# Editing a nanobody against a Rhodanobacter DUF922 protein

The starting design was a 123-residue nanobody seated on a helical face of its target, a DUF922 domain-containing protein from an unclassified Rhodanobacter.

Target sequence: MGLRIRQVLAAVVIGTTSCVASANDVLLVHYDIVGKSANDLRQELNTKGPTDKDGKRFDGITQWHVAWTFHYAPTTEGCKLTEIRTSVEGTTTLPRWVDGSNASNSLIRKWQDYMAALSLHEDGHYAHGVGAAKEIEALGQSFHVSDNCSTIAKAFNDQASSILERYKAMDATYDNDTNHGQTQGARFP

Starting nanobody: QVQLVESGGGLVQAGGSLRLSCAASGSNLIFLIMGWYRQAPGKERELVAAIKFDGSTNYADSVKGRFTISRDNAKNTVYLQMNSLKPEDTAVYYCNFLAPNILLPGGSSKVYWGKGTPVTVSS

A model of the two together, with the target as the first chain:
Amino acid sequence: MGLRIRQVLAAVVIGTTSCVASANDVLLVHYDIVGKSANDLRQELNTKGPTDKDGKRFDGITQWHVAWTFHYAPTTEGCKLTEIRTSVEGTTTLPRWVDGSNASNSLIRKWQDYMAALSLHEDGHYAHGVGAAKEIEALGQSFHVSDNCSTIAKAFNDQASSILERYKAMDATYDNDTNHGQTQGARFP
Amino acid sequence: QVQLVESGGGLVQAGGSLRLSCAASGSNLIFLIMGWYRQAPGKERELVAAIKFDGSTNYADSVKGRFTISRDNAKNTVYLQMNSLKPEDTAVYYCNFLAPNILLPGGSSKVYWGKGTPVTVSS
């Protein structure tokens, strides 16, 4: 059972300054697993876990999306951004062990330790989206062009998109560096 | 190159307190997550606490209510206040930072580990 995530264009809301990035807006989705032994649970993870776009299966997955809006105005020397807002949306899919209440205490503790580590690993994926949004905001706070205002939107969007692509690449490197969280303790059994 | 330097470990009686700190040296990195792990003799390294860039926190169940993690972004430093210490808290404590290197072309992201600071809680 998979949950499909569609990109939703955030409504363009031209607000005043404020806490726009009400951070930590991650939708948590679970897939249910059952088992009375570590081997049972490992087999359920291997068969029910989410897949990426290439069909590779993982115990957990995080998808994130960054959106931005901005305003600009003419200046005596060209054009400058007058407002920048970003938002980050994310979905994290994690397992839920639904029939474990009567399992051995040692298995329950091992599962809890694993879930804490897996959750933290997935938080690391989402944190890359937050980093991208913060850098795009910083770019926009002093962004200007010496031309008239006909070029500033493309110029800004090109640089913001470059930032986003760098964070996507860093997110991929994070998985390689941590072996999908195993170096962070996300290993079961 | 990034180096993590832990301090604040040592010997303490049960019921006592310690404050660990870990500072990152190195250029121009944003630390997205800062955290603490521990490893007791003969055991695997386990997560203790983590704090994200927005200040939100995550704690192992065994330390909730006793330990408090905090960070100072200006100093690239993470802290672990450990209260009501028990002998089972005896371990080597490692700091751990997730940092994308935004200055490199093409980008890279790494998880950095400290060398560890021992904590012993005597009964």
């Amino acid at each position: 059972m998979g949950l499909r995530i569609r990109q939703v264009l955030a409504a363009v809301v031209i607000g005043t300054t404020s806490c726009v990035a009400s951070a930590n807006d991650v939708l948590l989705v679970h897939y249910d697993i059952v088992g009375k032994s570590a081997n049972d649970l490992r087999q359920e993870l291997n068969t029910k876990g989410p897949t990426d776009k290439d069909g590779k299966r993982f115990d957990g997955i995080t998808q994130w999306h960054v959106a931005w809006t901005f305003h600009y105005a003419p200046t005596t020397e060209g054009c400058k951004l007058t407002e920048i807002r970003t938002s980050v949306e994310g979905t994290t899919t994690l397992p839920r062990w639904v029939d474990g209440s009567n399992a051995s205490n040692s298995l329950i503790r091992k599962w809890q330790d694993y879930m804490a580590a897996l959750s933290l690993h997935e938080d690391g994926h989402y944190a890359h989206g937050v980093g991208a949004a913060k850098e795009i905001e910083a770019l926009g706070q002093s962004f200007h062009v010496s031309d008239n205002c006909s070029t500033i939107a493309k110029a800004f969007n090109d640089q913001a998109s470059s930032i986003l692509e760098r964070y996507k690449a860093m997110d991929a490197t994070y998985d390689n560096d941590t072996n999908h969280g195993q170096t962070q303790g996300a290993r079961f059994p | 190159q990034v180096q993590l330097v832990e301090s604040g470990g040592g010997l303490v009686q049960a019921g006592g307190s310690l404050r660990l700190s870990c500072a990152a040296s190195g250029s121009n990195l944003i630390f997205l997550i800062m955290g603490w792990y521990r490893q007791a003799p003969g055991k695997e390294r386990e997560l203790v606490a983590a704090i994200k860039f927005d200040g939100s926190t995550n704690y192992a169940d065994s330390v909730k209510g006793r330990f408090t993690i905090s960070r100072d972004n200006a100093k690239n430093t993470v802290y672990l206040q450990m209260n009501s210490l028990k002998p089972e808290d005896t371990a080597v404590y490692y700091c751990n930072f997730l940092a994308p290197n935004i200055l490199l072309p093409g980008g890279s992201s790494k998880v950095y580990w400290g060398k560890g600071t021992p904590v012993t809680v005597s009964s």

All structures and changes in binding described here were computed, not measured. Residues are numbered sequentially along each chain, without an antibody scheme.

The binder's CDR1, CDR2 and nearby framework covered the target helix running through Leu120, Asp123, Ala127, His128 and Lys134. CDR3 reached another helix, carrying target Tyr167, Met170, Tyr174 and Asp177. Each step edited the running best, initially this design.

## The CDR3 and CDR2 loops

Step 1 was Pro105Ser, and its predicted affinity came out about even with the running best. Neither side chain held a steady contact with the target, and although other CDR3 contacts rearranged, the edit was not kept.

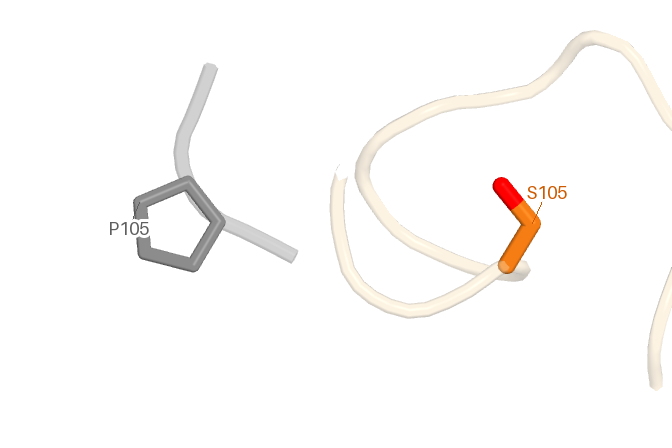
Pro105Ser, with the old binder laid onto the new pose and no target residue near enough to draw; close-ups show old side chains in gray, new ones in orange and target residues in blue. These views use one predicted model apiece and draw its polar contacts as dashes; the text counts only contacts that most of the models share.

For step 2, Asp54Ile + Ser56Ala, the model indicated impaired binding. Neither original CDR2 residue had a stable target contact, and the variant could not be placed reliably, so the contacts offered no explanation.

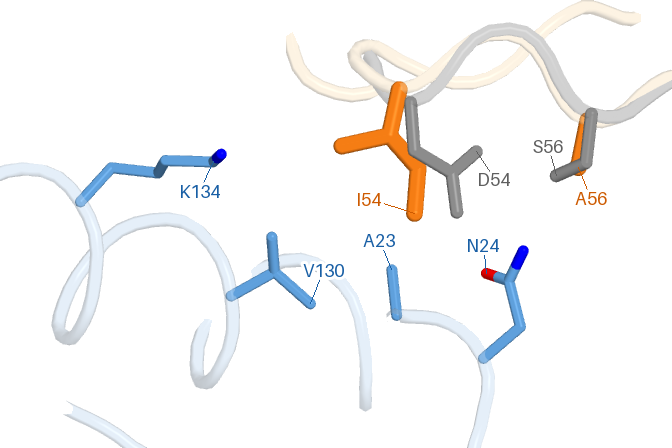
Asp54Ile + Ser56Ala laid onto the earlier pose, with target Ala23, Asn24, Val130 and Lys134.

Step 3, Pro100Ala + Ser109Glu, was predicted to bind more weakly. Binder Pro100 had rested on target Tyr167 and Met170, while Ser109 had hydrogen-bonded to target His128. The variant's pose was uncertain, and this step could not separate the edits.

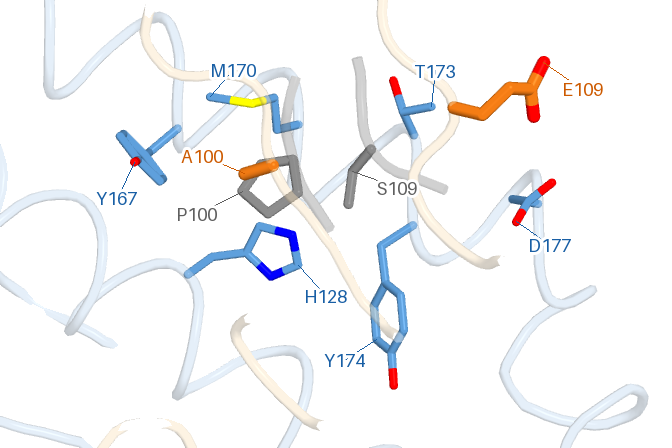
Pro100Ala + Ser109Glu laid onto the earlier pose, with target His128, Tyr167, Met170 and Asp177.

## Around target Asp123 and His128

After Lys52Leu + Leu98Tyr in step 4, the binder was expected to bind far more tightly. In CDR2, Leu52 gave up lysine's salt bridge to target Asp123 but still lay against that residue. In CDR3, Tyr98 kept leucine's contacts with target His128 and Tyr174 and added a hydrogen bond to His128, while binder Ser109 switched its bond to target Thr173. An aromatic ring with a hydroxyl plausibly suited these partly polar neighbors, though either edit may have contributed. This became the running best.

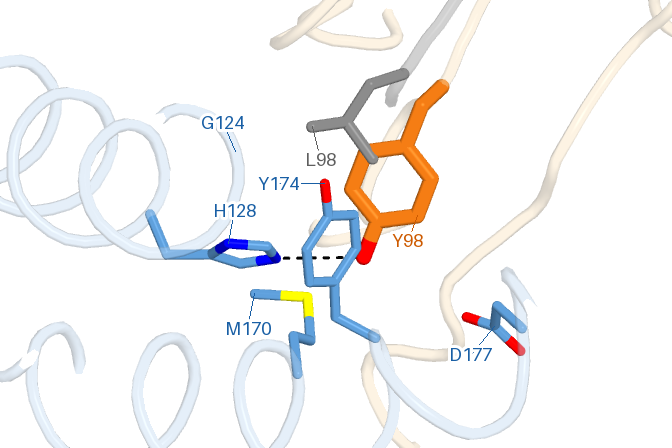
Leu98Tyr, with target Gly124, His128, Met170, Tyr174 and Asp177.

According to the structural model, Ser109Glu alone, in step 5, greatly decreased binding. Glutamate found no steady partner to replace target Thr173, the pose moved, and binder Tyr98 lost its hydrogen bond. A longer, negative side chain may have fitted poorly near target Asp177, which could also account for step 3.

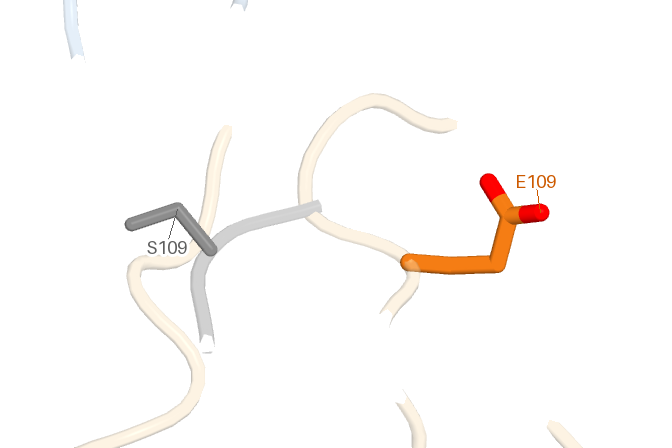
Ser109Glu, with the old binder laid onto the new pose and no target residue near enough to draw.

Step 6, Leu32Tyr, brought a steep predicted decline from the running best. Leu32, in CDR1, had nestled against target Ala127 and His128. No dependable pose emerged with tyrosine, perhaps because the ring was too bulky so close to the helix.

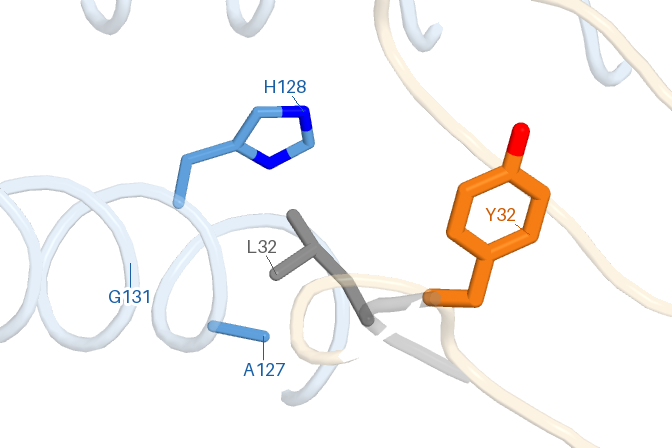
Leu32Tyr laid onto the earlier pose, with target Ala127, His128 and Gly131.

In step 7, the computed affinity of Leu32Ser + Asn58Tyr + Gly107Ile came out far behind. Binder Ser32 only grazed target Ala127. Tyr58 preserved asparagine's contact with target Leu120 and hydrogen bond to Asp123, and also reached Ser119. Ile107 lost glycine's faint touch on target Met170, and the binder shifted. Losing leucine's nonpolar bulk at position 32 was a plausible cause, but was not isolated.

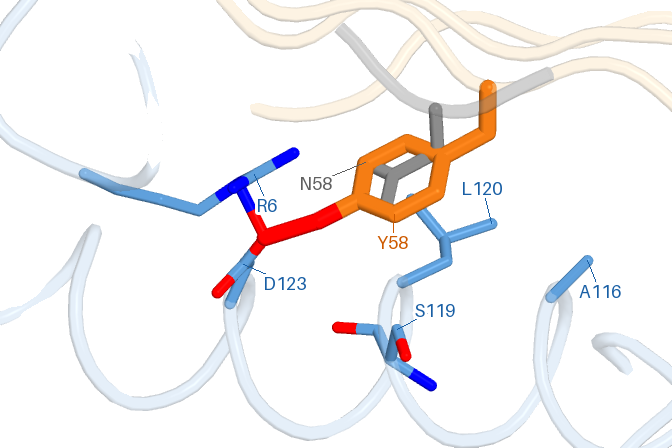
Asn58Tyr, with target Ala116, Ser119, Leu120 and Asp123.

For step 8, Ser109Arg + Val111His, the model indicated severely impaired binding and no trustworthy pose. These CDR3 positions had bonded to target Thr173 and leaned on Asp177, respectively. Both replacements were larger, so crowding may have outweighed any attraction between arginine and the aspartate.

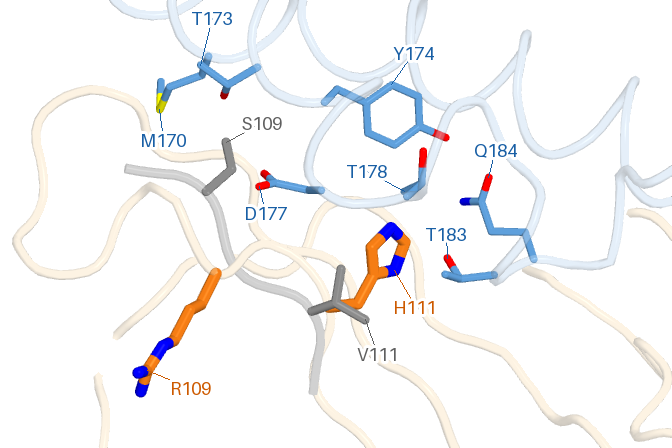
Ser109Arg + Val111His laid onto the earlier pose, with target Met170, Thr173, Tyr174 and Asp177.

## The CDR2 edge and the central contacts

Step 9, Phe53Ile + Tyr98Leu + Ile102Leu, was predicted to bind more weakly. Binder Ile53 added target Val130 to phenylalanine's contact with Lys134. However, Leu98 no longer engaged target His128, and Leu102 lost isoleucine's hold on target Tyr167 and Met170. The CDR3 losses seemed the likelier cause.

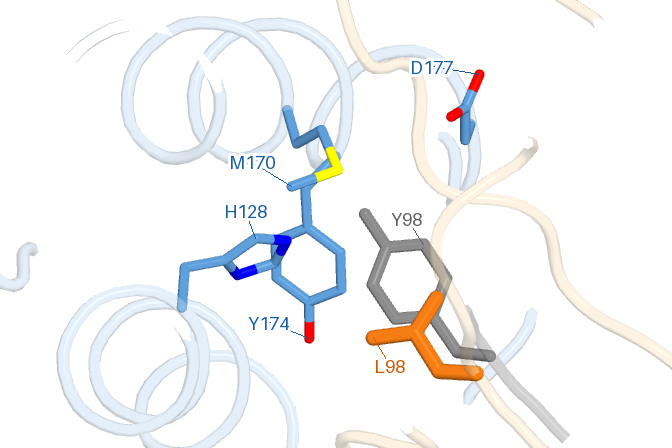
Tyr98Leu, with target His128, Met170, Tyr174 and Asp177.

After Phe53Arg in step 10, the binder was expected to bind much more loosely, and its placement was unresolved. Phenylalanine had lain against target Lys134, whose chain offers a nonpolar surface but ends in a positive charge. Arginine may have been repelled there.

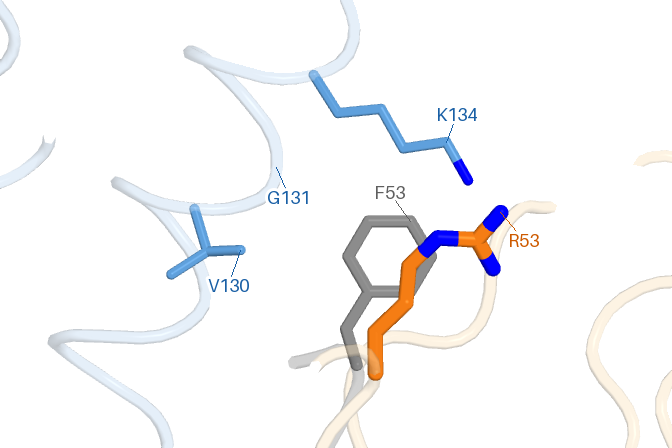
Phe53Arg laid onto the earlier pose, with target Val130, Gly131 and Lys134.

According to the model, Tyr98Leu + Ser109Glu sharply decreased binding in step 11. The edits removed the hydroxyls that had bonded to target His128 and Thr173, and no reliable pose remained. Since Ser109Glu had fared badly alone, this said little about position 98.

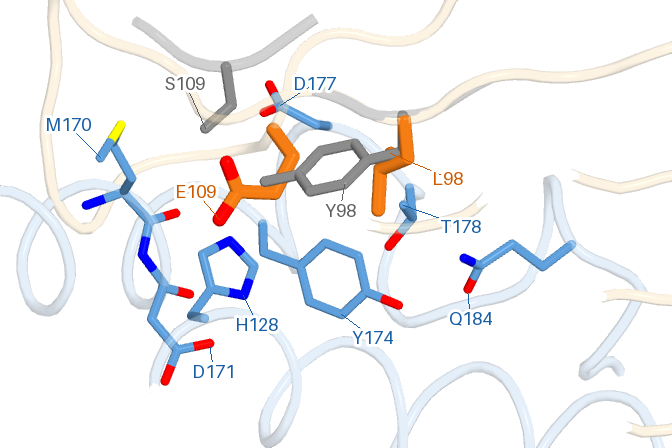
Tyr98Leu + Ser109Glu laid onto the earlier pose, with target His128, Met170, Tyr174 and Asp177.

Step 12, Asn58Glu, gave a predicted decline from the running best. The CDR2 side chain still touched target Leu120, but asparagine's hydrogen bond to target Asp123 gave way to neighboring negative charges. Repulsion was the likely cost.

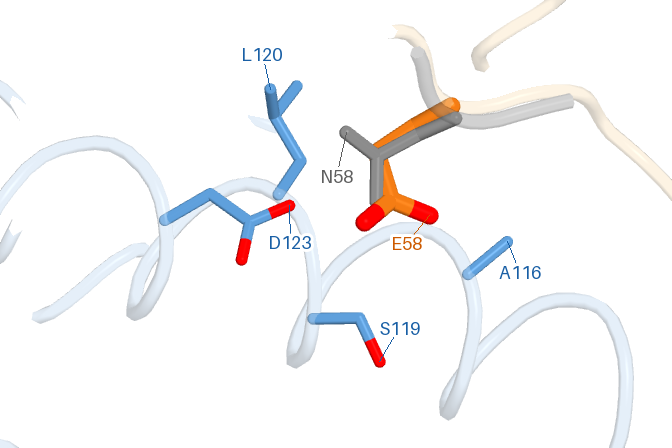
Asn58Glu, with target Ala116, Ser119, Leu120 and Asp123.

In step 13, the predicted affinity of Phe53Ile alone came out ahead. As in step 9, isoleucine touched both target Val130 and Lys134, suggesting that its branched, uncharged shape fitted this patch better than a flat ring. The gain came despite binder Ser109 losing its bond to target Thr173, and it pointed to the CDR3 edits as the trouble in step 9. This became the running best.

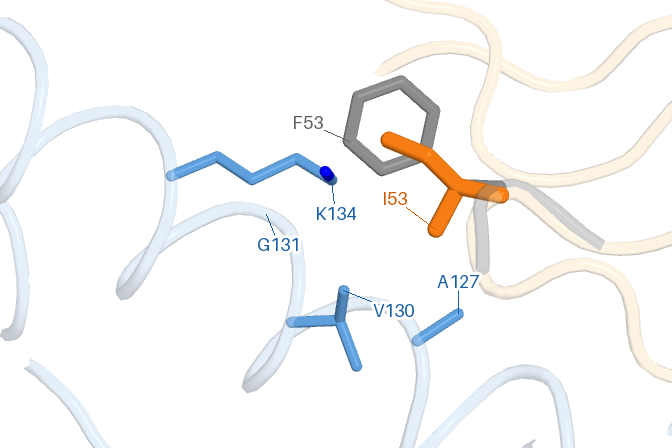
Phe53Ile, with target Ala127, Val130, Gly131 and Lys134.

For step 14, Leu32Pro + Leu52Ile + Ser56Ile, the model indicated heavily impaired binding, with no convincing pose. Binder Leu32 had covered target Ala127 and His128, Leu52 had lain on target Asp123, and Ser56 had just brushed it. Proline might have distorted CDR1, but the CDR2 edits could not be ruled out.

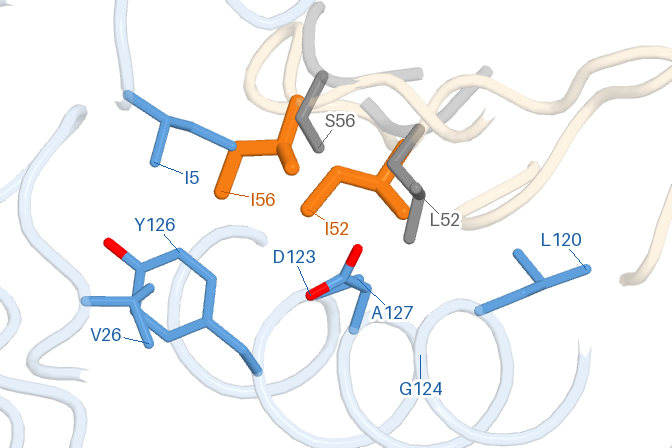
Leu52Ile + Ser56Ile, with target Leu120, Asp123, Tyr126 and Ala127.

## CDR3 along the helix from target Arg166 to Asp177

Step 15, Ser56Gly + Tyr98Leu + Val111Pro, was predicted to bind far more weakly. Binder positions 56 and 111 lost their light contacts with target Asp123 and Asp177, respectively. Leu98 retained target Tyr174 but not His128, and the pose changed.

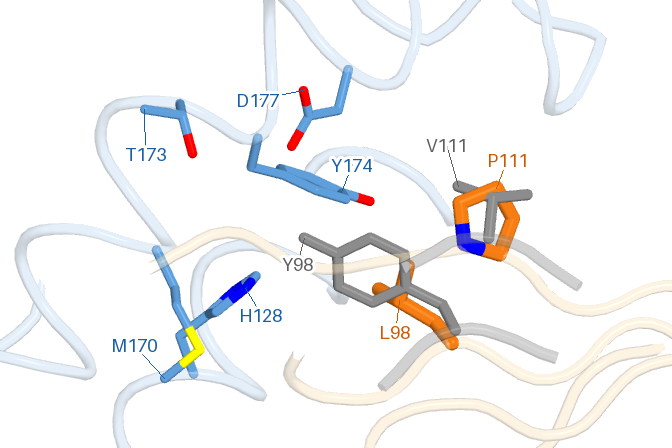
Tyr98Leu + Val111Pro, with target His128, Met170, Tyr174 and Asp177.

After Val111Pro alone in step 16, the binder was again expected to bind much more loosely. Valine had only skimmed target Asp177, yet with proline the pose moved, parting binder Tyr98 from target His128 and binder Ile102 from target Met170. Proline restricts the backbone and lacks an amide hydrogen, so it probably disturbed the base of CDR3. That alone could have explained step 15.

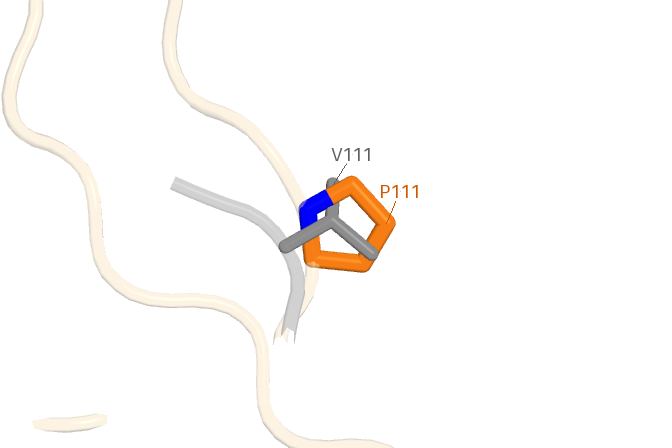
Val111Pro, with the old binder laid onto the new pose and no target residue near enough to draw.

According to the model, Pro100Ala + Leu104Ser + Pro105Ser increased binding in step 17. Binder Ala100 touched target Tyr167 as well as proline's partner, Met170. Ser104 lost leucine's backbone hydrogen bond to target Arg166, and Ser105 lost a marginal contact there. Binder Ser109 replaced Ile102 against target Met170. Removing the prolines may have let CDR3 settle differently, though no single edit could be credited. This became the running best.

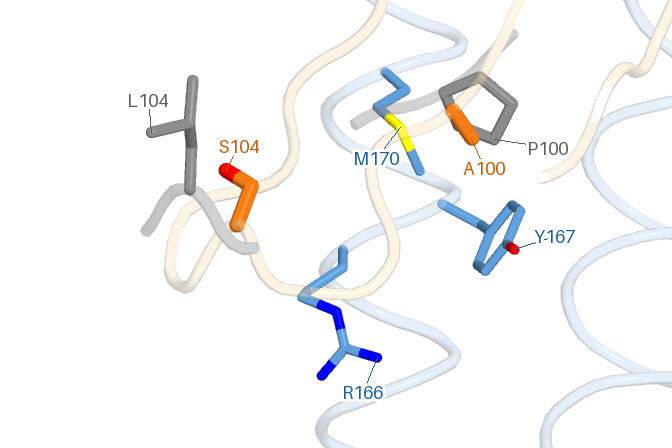
Pro100Ala + Leu104Ser, with target Arg166, Tyr167 and Met170.

## The resulting interface

The best design overall came from step 17 and carried Lys52Leu + Phe53Ile + Leu98Tyr + Pro100Ala + Leu104Ser + Pro105Ser. Its interface was modelled with confidence, and its predicted binding was far better than the starting design's.

Final nanobody: QVQLVESGGGLVQAGGSLRLSCAASGSNLIFLIMGWYRQAPGKERELVAAILIDGSTNYADSVKGRFTISRDNAKNTVYLQMNSLKPEDTAVYYCNFYAANILSSGGSSKVYWGKGTPVTVSS

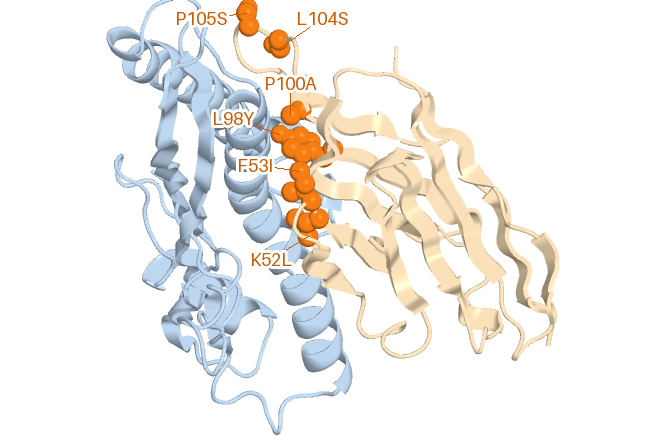
The whole final complex, with the target in pale blue, the binder in pale orange and side chains that differ from the start as orange spheres.

Along the target helix from Ala116 to Lys134, the predictions favored medium-sized nonpolar side chains: binder Leu32 on Ala127 and His128, Leu52 on Leu120 and Asp123, and Ile53 on Val130 and Lys134. Binder Ile33, Leu47 and Ala50 added to this surface but were never varied. Between the helices, the best designs had Tyr98, which could lie against target Tyr174 and hydrogen-bond to His128, although it was never tested alone. On the other helix, they favored compact residues, ending with binder Ala100 at target Tyr167 and Met170, and Ser109 and Val111 at target Asp177.

The predictions argued against charges that matched their target neighbors, namely glutamate at binder position 58 near Asp123, glutamate at 109 near Asp177 and arginine at 53 near Lys134. They also disfavored tyrosine at binder position 32 and proline at 111.